The target was a bacterial CoA-binding protein, or possibly one domain of it, with the sequence: MDSEGRIAIVGLSPKEHRDSHKVAKYLIEHGHDVVPVHPKATEILGRKCYPNLKSVEGPIEVVDVFLNPDRVTNVAEEAVEIGAKYFWLQLGVINDDAAELVRQAGLSVVMDRCIKIEHERISRGS

The starting binder was a nanobody (VHH) of 120 residues: QVKLQQSGGGLVQPGGSLRLSCAASESFFNVVLAGWYRQAPGNQRELVATISSRGTTNYADSVKGRFTISRDNAKNTVYLQMNNLEPGDTAVYYCNLWERGEGGRYEQYWGQGTQVTVSS

Predicted structure:
């Protein structure tokens, strides 16, 4: 997991107890540039929130998804179109068709894993 | 039901060029990803290049800088321009389309294959 590009978190909840919020906070605290994506919120964790990926200004390296699996397809297509390099489906987010599509389009795919847990594991093993 | 008709292959000397075409029987309106794959005898089919509905491309490392994928939505056709061909590019080339179907599912369509032979 490269720390240099922006991470768009799709389905980032403004509610502090939600896993997406905790993960976003963790990434921000560790120096990552997080871009919230949520259909209704205008700001989350002090950052401008965009209603969808296509409206995000500037390059996105990682698309990190906290959505119901049956809502992943549209986000996958948007991730391809904006030229993201990584497509990360969080724990419980499983969509094999979307994962195969983005992999064939050249993105690296992680599915059914938590980016925070993986970041902690790598940091401790170094 | 989408049918794909490929054309443009053949025999060429090293350093030569060929352009492959893949024409669809129906509109590209719902095609979210189009691509080219190749398979040499005894090998697995491998990705060569893909292009998204808005033109975002991806290339296998072995063909970067030599091949260019493009699509012409008005003609429902995907092209692969192959320059500076090498003997290692010899394979049957297949086009592939990913079409958005009902219920958020995808349907894939494959062309019949076009032989490309690079021989000194």
């Amino acid at each position: 997991m490269d720390s240099e590009g922006r991470i768009a978190i799709v389905g980032l909840s403004p509610k502090e107890h939600r896993d997406s919020h905790k993960v976003a906070k963790y990434l921000i605290e560790h120096g990552h540039d997080v871009v919230p994506v949520h259909p209704k919120a205008t700001e989350i964790l002090g950052r401008k929130c965009y209603p969808n990926l296509k409206s995000v200004e500037g390059p996105i390296e990682v698309v990190d998804v906290f959505l119901n699996p049956d809502r992943v397809t549209n986000v996958a297509e948007e991730a391809v179109e904006i030229g993201a390099k990584y497509f990360w489906l969080q724990l419980g987010v499983i969509n094999d068709d979307a994962a195969e599509l983005v992999r064939q389009a050249g993105l690296s795919v992680v599915m059914d894993r938590c980016i925070k847990i993986e970041h902690e594991r790598i940091s401790r093993g170094s | 039901q989408v049918k794909l008709q490929q054309s443009g292959g053949g025999l060429v000397q090293p350093g030569g060029s060929l352009r492959l075409s893949c024409a669809a029987s129906e509109s590209f309106f719902n095609v979210v990803l189009a691509g080219w794959y190749r398979q040499a005898p005894g090998n697995q089919r491998e990705l060569v290049a893909t292009i998204s509905s808005r033109g975002t491309t991806n290339y296998a490392d072995s063909v970067k800088g030599r091949f260019t994928i493009s699509r012409d939505n008005a003609k429902n056709t995907v092209y692969l321009q192959m320059n500076n061909l090498e003997p290692g590019d010899t394979a049957v080339y297949y086009c592939n389309l990913w079409e958005r179907g009902e219920g958020g599912r995808y349907e894939q369509y494959w062309g019949q294959g076009t032989q490309v032979t690079v021989s000194s």

Residues are numbered sequentially along each chain, not by an antibody convention. The site lay mainly on two helical stretches of the target, one bearing Thr73, Glu77 and Glu81, the other Leu101, Gln104 and Ala105. The nanobody met it with all three complementarity-determining regions (CDRs) and with framework residue Tyr37. Each variant was built on and compared with the working design, the best obtained up to that point. All structures and outcomes described here were computed, and none was measured experimentally.

The first substitution was Tyr106 to Leu in CDR3, where the tyrosine lay against the target's Thr73, Glu77 and Leu101 and hydrogen-bonded to Glu77. The predicted effect was that binding became neither stronger nor weaker, and tyrosine was retained. Leucine lost Glu77 but kept Thr73 and Leu101 and reached Asp97. Nonpolar packing, with new contacts from the binder's Val32, Tyr37 and Thr50, may have offset the missing bond.

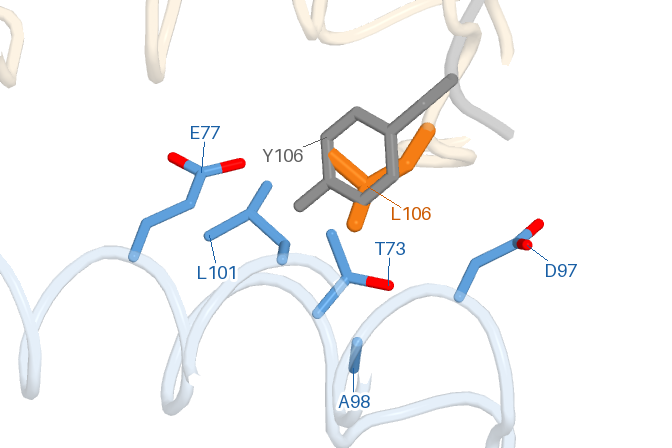
Tyr106 to Leu near the target's Thr73, Glu77 and Leu101, with the old side chain in gray, the new one in orange and target residues in blue. Throughout, dashed lines are the polar contacts of just the one model drawn; the text counts only contacts that most of the models share.

The next variant combined Tyr106 to Phe with Leu33 to Tyr in CDR1, where the leucine rested on the target's Leu101, Gln104 and Ala105. The prediction amounted to a neutral change, and neither substitution was kept. Tyr33 added contact with Val80 and hydrogen bonds to the target backbone, while Phe106 gave up Glu77 and reached Asp97 and Ala98. The binder's Tyr37 and Trp98 lost their hydrogen bonds to Gln104, so gains and losses may have cancelled.

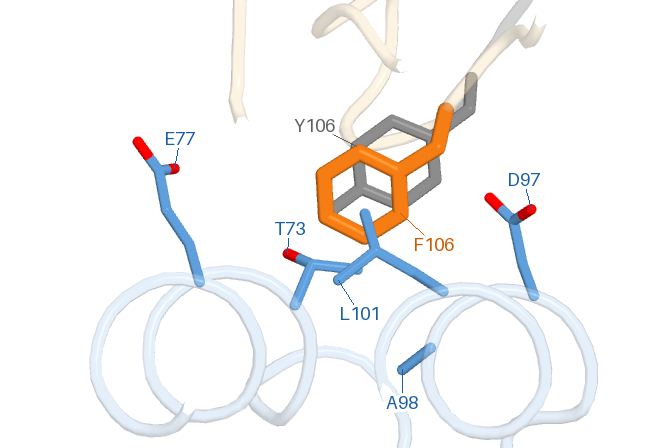
Tyr106 to Phe, with the target's Thr73, Glu77, Asp97, Ala98 and Leu101.

Leu33 to Thr was then paired with Asn58 to Leu, replacing a CDR2 asparagine that touched the target's Ala105 and Gly106. The predicted grip on the target was far looser than before, and the pair was discarded. No reliable binding arrangement emerged. The shorter, more polar threonine may have covered the surface around Leu101 poorly, although its effect could not be separated from that of Leu58.

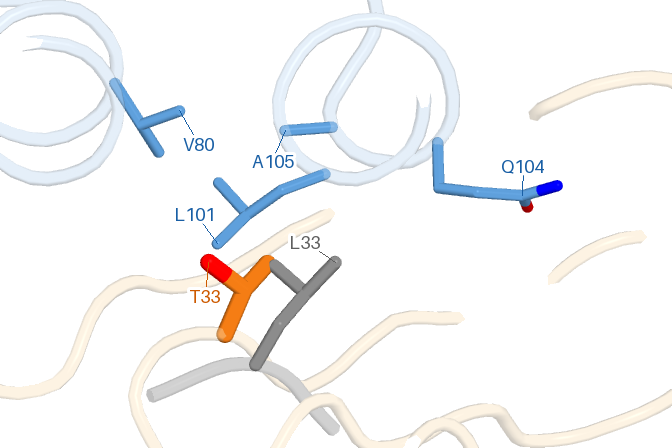
Leu33 to Thr, with the target's Val80, Leu101, Gln104 and Ala105.

Leu33 to Met was tried with Gly104 to Ile, at a CDR3 position that only grazed the target's Thr73. The complex was predicted to bind less tightly than that of the working design, which stood. Methionine preserved the leucine's contacts and isoleucine met the target's Asp70. A nonpolar group beside a carboxylate could be unfavorable, but the contacts did not establish which substitution was responsible.

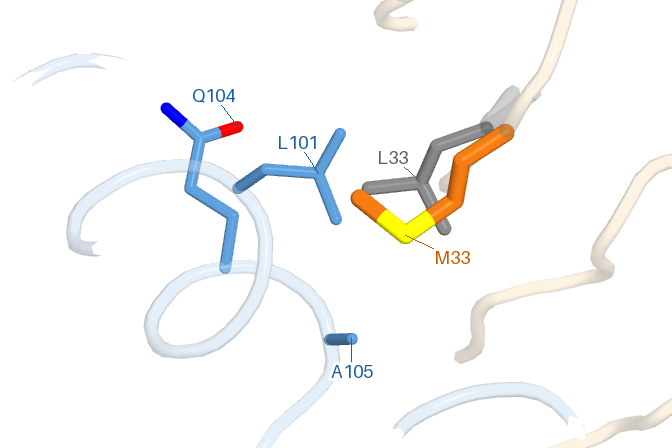
Leu33 to Met, with the target's Leu101, Gln104 and Ala105.

Tyr106 to Arg replaced the ring lying across the target's Thr73, Glu77 and Leu101 with a flexible, charged chain. The computed result was worse binding, and the substitution was rejected. Despite the nearby acidic residues, arginine formed no persistent contact with the target. Together with the leucine variant, this suggested that nonpolar surface mattered more here than complementary charge.

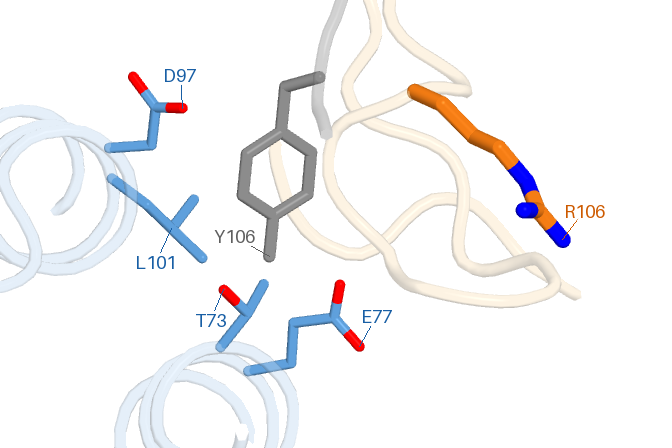
Tyr106 to Arg, with the target's Thr73, Glu77, Asp97 and Leu101.

Gly104 to Ser placed a small polar side chain where the binder had only brushed the target's Thr73. Its expected effect was to leave binding about as strong as before, so glycine remained. Serine packed against Thr73 and hydrogen-bonded to the backbone of Asp70. Such a bond at the edge of the site may have done little more than replace one to water.

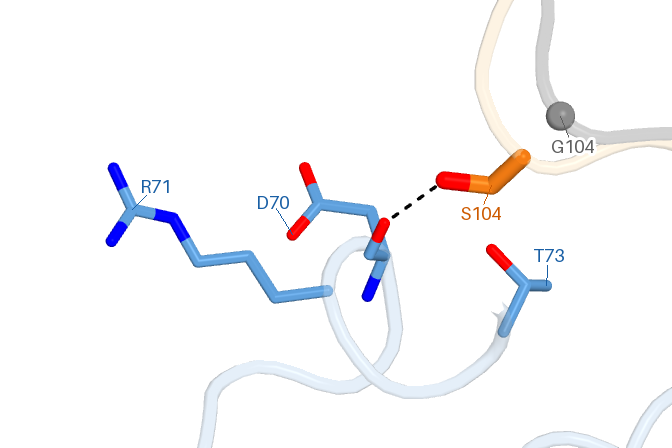
Gly104 to Ser, with the target's Asp70, Arg71 and Thr73.

Thr50 to Met altered a CDR2 residue that hydrogen-bonded to the backbone of the target's Gln104. This was a predicted setback and was not adopted. Methionine touched Ala105 but, lacking a hydroxyl group, did not preserve the bond. The added packing was probably poor compensation for leaving a backbone polar group without its partner.

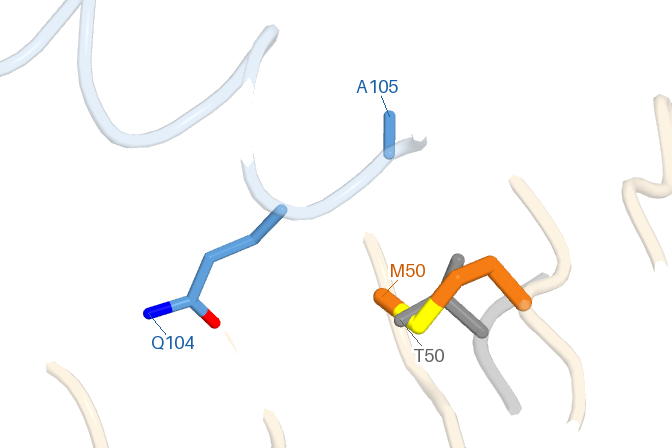
Thr50 to Met, with the target's Gln104 and Ala105.

Thr50 to Ile was next combined with Tyr106 to Arg, affecting both the bond to the target's Gln104 and the ring over Leu101. The modelled hold on the target was much weaker, and both were dropped. The complex could not be placed with confidence. Arginine had already been unfavorable alone, and isoleucine, which like methionine has no hydroxyl, plausibly compounded the loss.

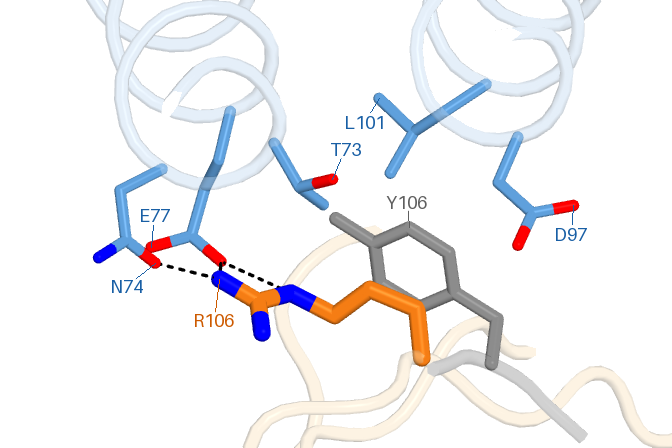
Tyr106 to Arg, with the target's Thr73, Asn74, Glu77, Asp97 and Leu101.

Ser52 to Asn changed a CDR2 residue that hydrogen-bonded to the target's Glu81. The variant was predicted to bind far less tightly than the working design and was set aside. No dependable model of the complex was obtained, leaving the cause uncertain. Asparagine can also donate hydrogen bonds, but its amide may have been poorly positioned to replace the serine hydroxyl.

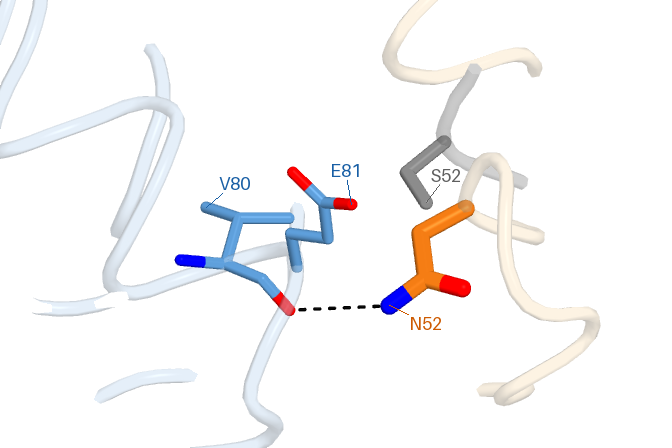
Ser52 to Asn, with the target's Val80 and Glu81.

Arg54 to Ala truncated a CDR2 residue that engaged the target's Glu81 through packing, a salt bridge and a backbone hydrogen bond. The predicted result was weaker binding, and arginine stayed. Alanine retained only the packing, which suggested that the long, charged side chain helped secure the loop against this glutamate.

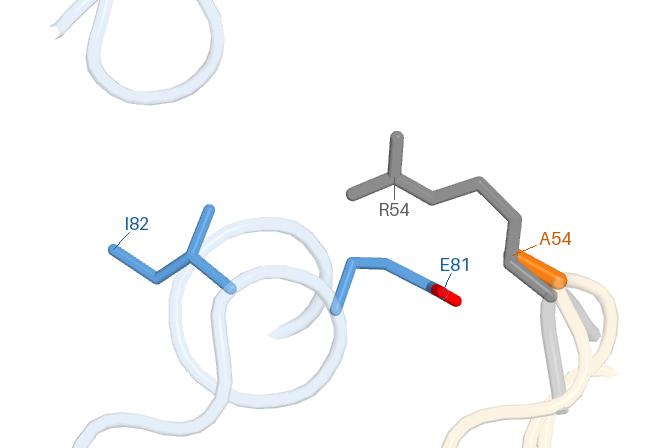
Arg54 to Ala, with the target's Glu81 and Ile82.

Arg54 to Asn was paired with Arg100 to Tyr in CDR3, replacing arginines that formed salt bridges with the target's Glu81 and Glu77, respectively. The modelled effect was that binding became much weaker, and the pair was abandoned. No trustworthy bound arrangement was found. Removing two positive charges opposite an acidic helix was a plausible cause, though the share of each was unknown.

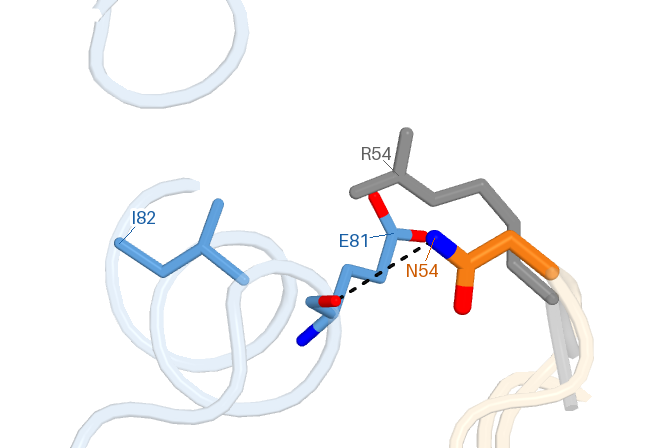
Arg54 to Asn, with the target's Glu81 and Ile82.

Ser53 to Lys concerned a CDR2 residue that hydrogen-bonded to the target's Glu81 through both backbone and side chain. It was a predicted improvement, and Lys53 entered the working design. Only the backbone bond survived, while the binder's Arg100 gained a hydrogen bond to Asn74 and packing against Glu77. Lysine formed no salt bridge, so the benefit may have come from general attraction to the acidic surface or from the adjustment at Arg100.

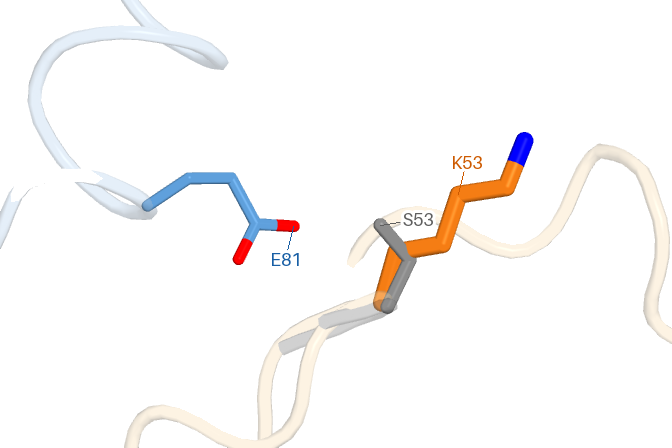
Ser53 to Lys, with the target's Glu81.

On this background, Arg54 to Lys was combined with Arg100 to Thr. The former arginine now held the target's Glu81 by packing and a backbone bond, and the latter engaged Asn74 and Glu77. The predicted grip was looser than before, and both arginines were retained. Lysine reproduced the contacts at position 54, whereas threonine scarcely reached Glu77, and the binder's Leu33 lost Leu101. This pointed toward position 100 without isolating it.

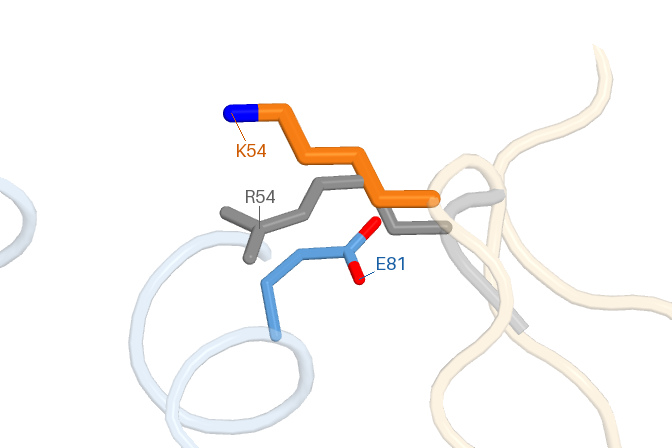
Arg54 to Lys, with the target's Glu81.

Tyr106 to Trp enlarged a ring that by then touched the target's Thr73, Glu77, Asp97 and Leu101, with hydrogen bonds to Glu77 and the Thr73 backbone. The complex was predicted to bind more tightly than that of the working design, and Trp106 was carried forward with Lys53. Tryptophan lost the bond to Thr73 but kept that to Glu77 and extended the packing to Ala76 and Ala98. The indole probably filled the space between the helices more fully while still offering a hydrogen-bond donor.

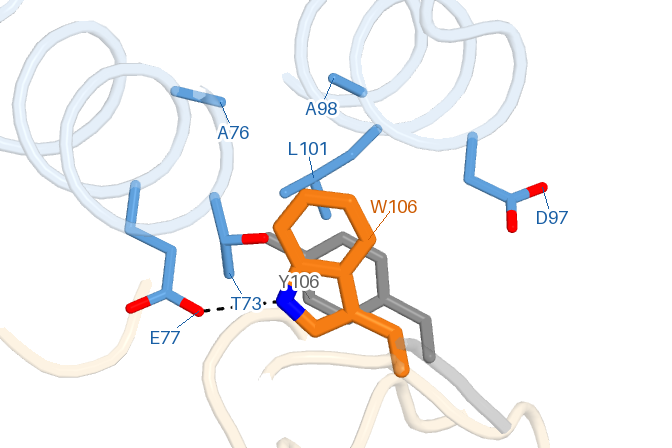
Tyr106 to Trp, with the target's Thr73, Ala76, Glu77, Asp97, Ala98 and Leu101.

Ser52 to Tyr introduced a large ring in place of the serine bonded to the target's Glu81. Predicted binding was essentially unchanged, and serine was kept. Tyrosine lay against Val80 and Glu81 and hydrogen-bonded to the backbone of Glu77. The binder's Lys53 exchanged its bond to Glu81 for a salt bridge with Glu77, and Leu33 lost Leu101. These changes apparently balanced, making size alone an unlikely explanation for the asparagine result.

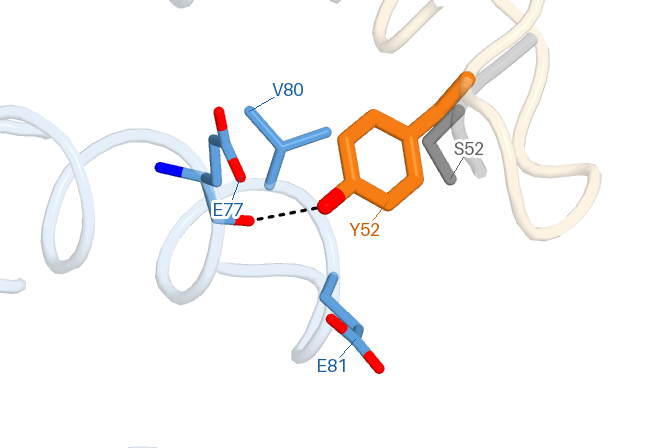
Ser52 to Tyr, with the target's Glu77, Val80 and Glu81.

Arg54 to Asn was revisited alongside Trp98 to Tyr in CDR3. The arginine now contacted the target's Glu81 and formed a salt bridge with Glu78, though close to the like charge of the target's Lys54. The tryptophan covered the target's Glu100, Leu101 and Gln104 and hydrogen-bonded to Gln104. The expected effect was weaker binding, and neither substitution was adopted. Asparagine stayed on Glu81 without the salt bridge, and tyrosine lost Glu100 while keeping the rest. Either loss could have contributed.

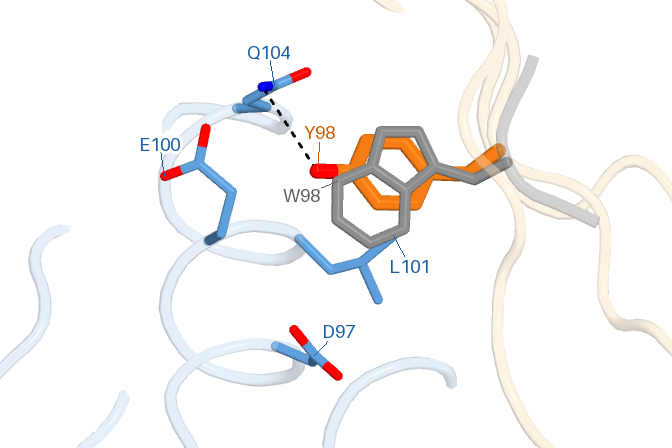
Trp98 to Tyr, with the target's Asp97, Glu100, Leu101 and Gln104.

Thr56 to Val in CDR2 was combined with Gly104 to His. The threonine touched the target's Glu81 and hydrogen-bonded to its backbone, while the glycine's backbone now bonded to Thr73. The prediction was an improvement, and both substitutions joined the working design. Valine kept only the packing, and histidine kept the backbone bond. Elsewhere, the binder's Thr50 gained packing on Gln104, and Arg54 lost both its Glu78 salt bridge and its proximity to the target's Lys54. The contacts did not clearly explain the gain, and neither substitution could be credited alone.

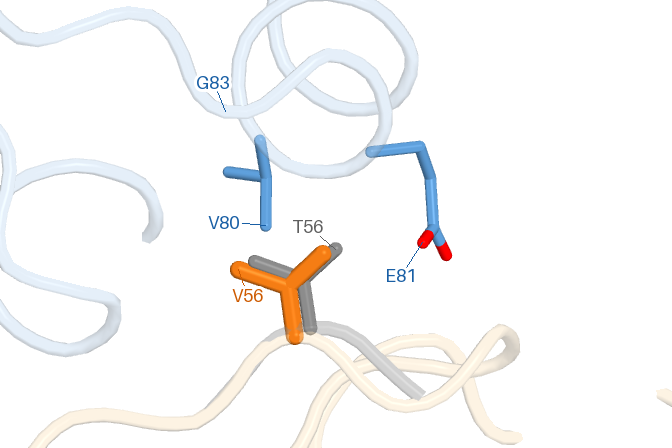
Thr56 to Val, with the target's Val80, Glu81 and Gly83.

This variant was the best overall, carrying Ser53 to Lys, Thr56 to Val, Gly104 to His and Tyr106 to Trp. Its interface was modelled with confidence, and it was predicted to bind far better than the starting nanobody.

Its sequence was: QVKLQQSGGGLVQPGGSLRLSCAASESFFNVVLAGWYRQAPGNQRELVATISKRGVTNYADSVKGRFTISRDNAKNTVYLQMNNLEPGDTAVYYCNLWERGEGHRWEQYWGQGTQVTVSS

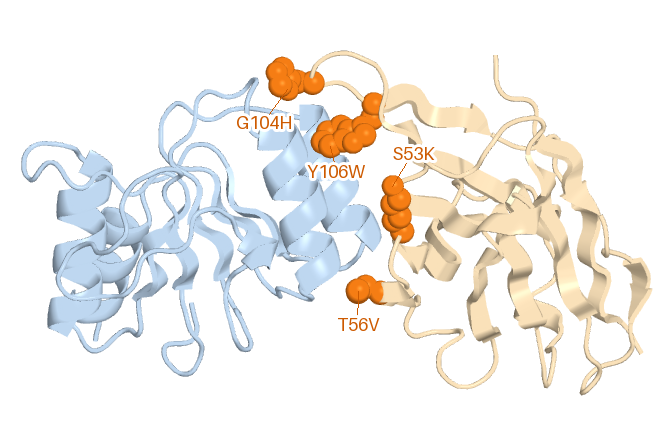
The whole final complex, with the target in pale blue, the binder in pale orange and side chains that differ from the start as orange spheres.

Taken together, the predictions favored a binder offering positive charge and hydrogen-bond donors to the target's acidic helix, with Ser52, Lys53 and Arg54 around Glu81 and Arg100 against Glu77. They favored large nonpolar side chains over the target's Leu101, supplied by Leu33, Trp98 and Trp106, the last also bonding to Glu77. The target's Gln104 was best served by polar partners, the binder's Tyr37, Thr50, Asn58 and Trp98. Val56 and His104 were supported only as a pair.

The predictions disfavored arginine at binder position 106, a nonpolar replacement for Thr50, asparagine at 52 and truncation of Arg54. Replacing Leu33, Asn58, Trp98 or Arg100 brought no predicted gain, although each was changed only alongside another residue. Added hydrogen bonds did not by themselves improve predicted binding, and the favored designs preserved the charged contacts while covering more of the surface between the two helices.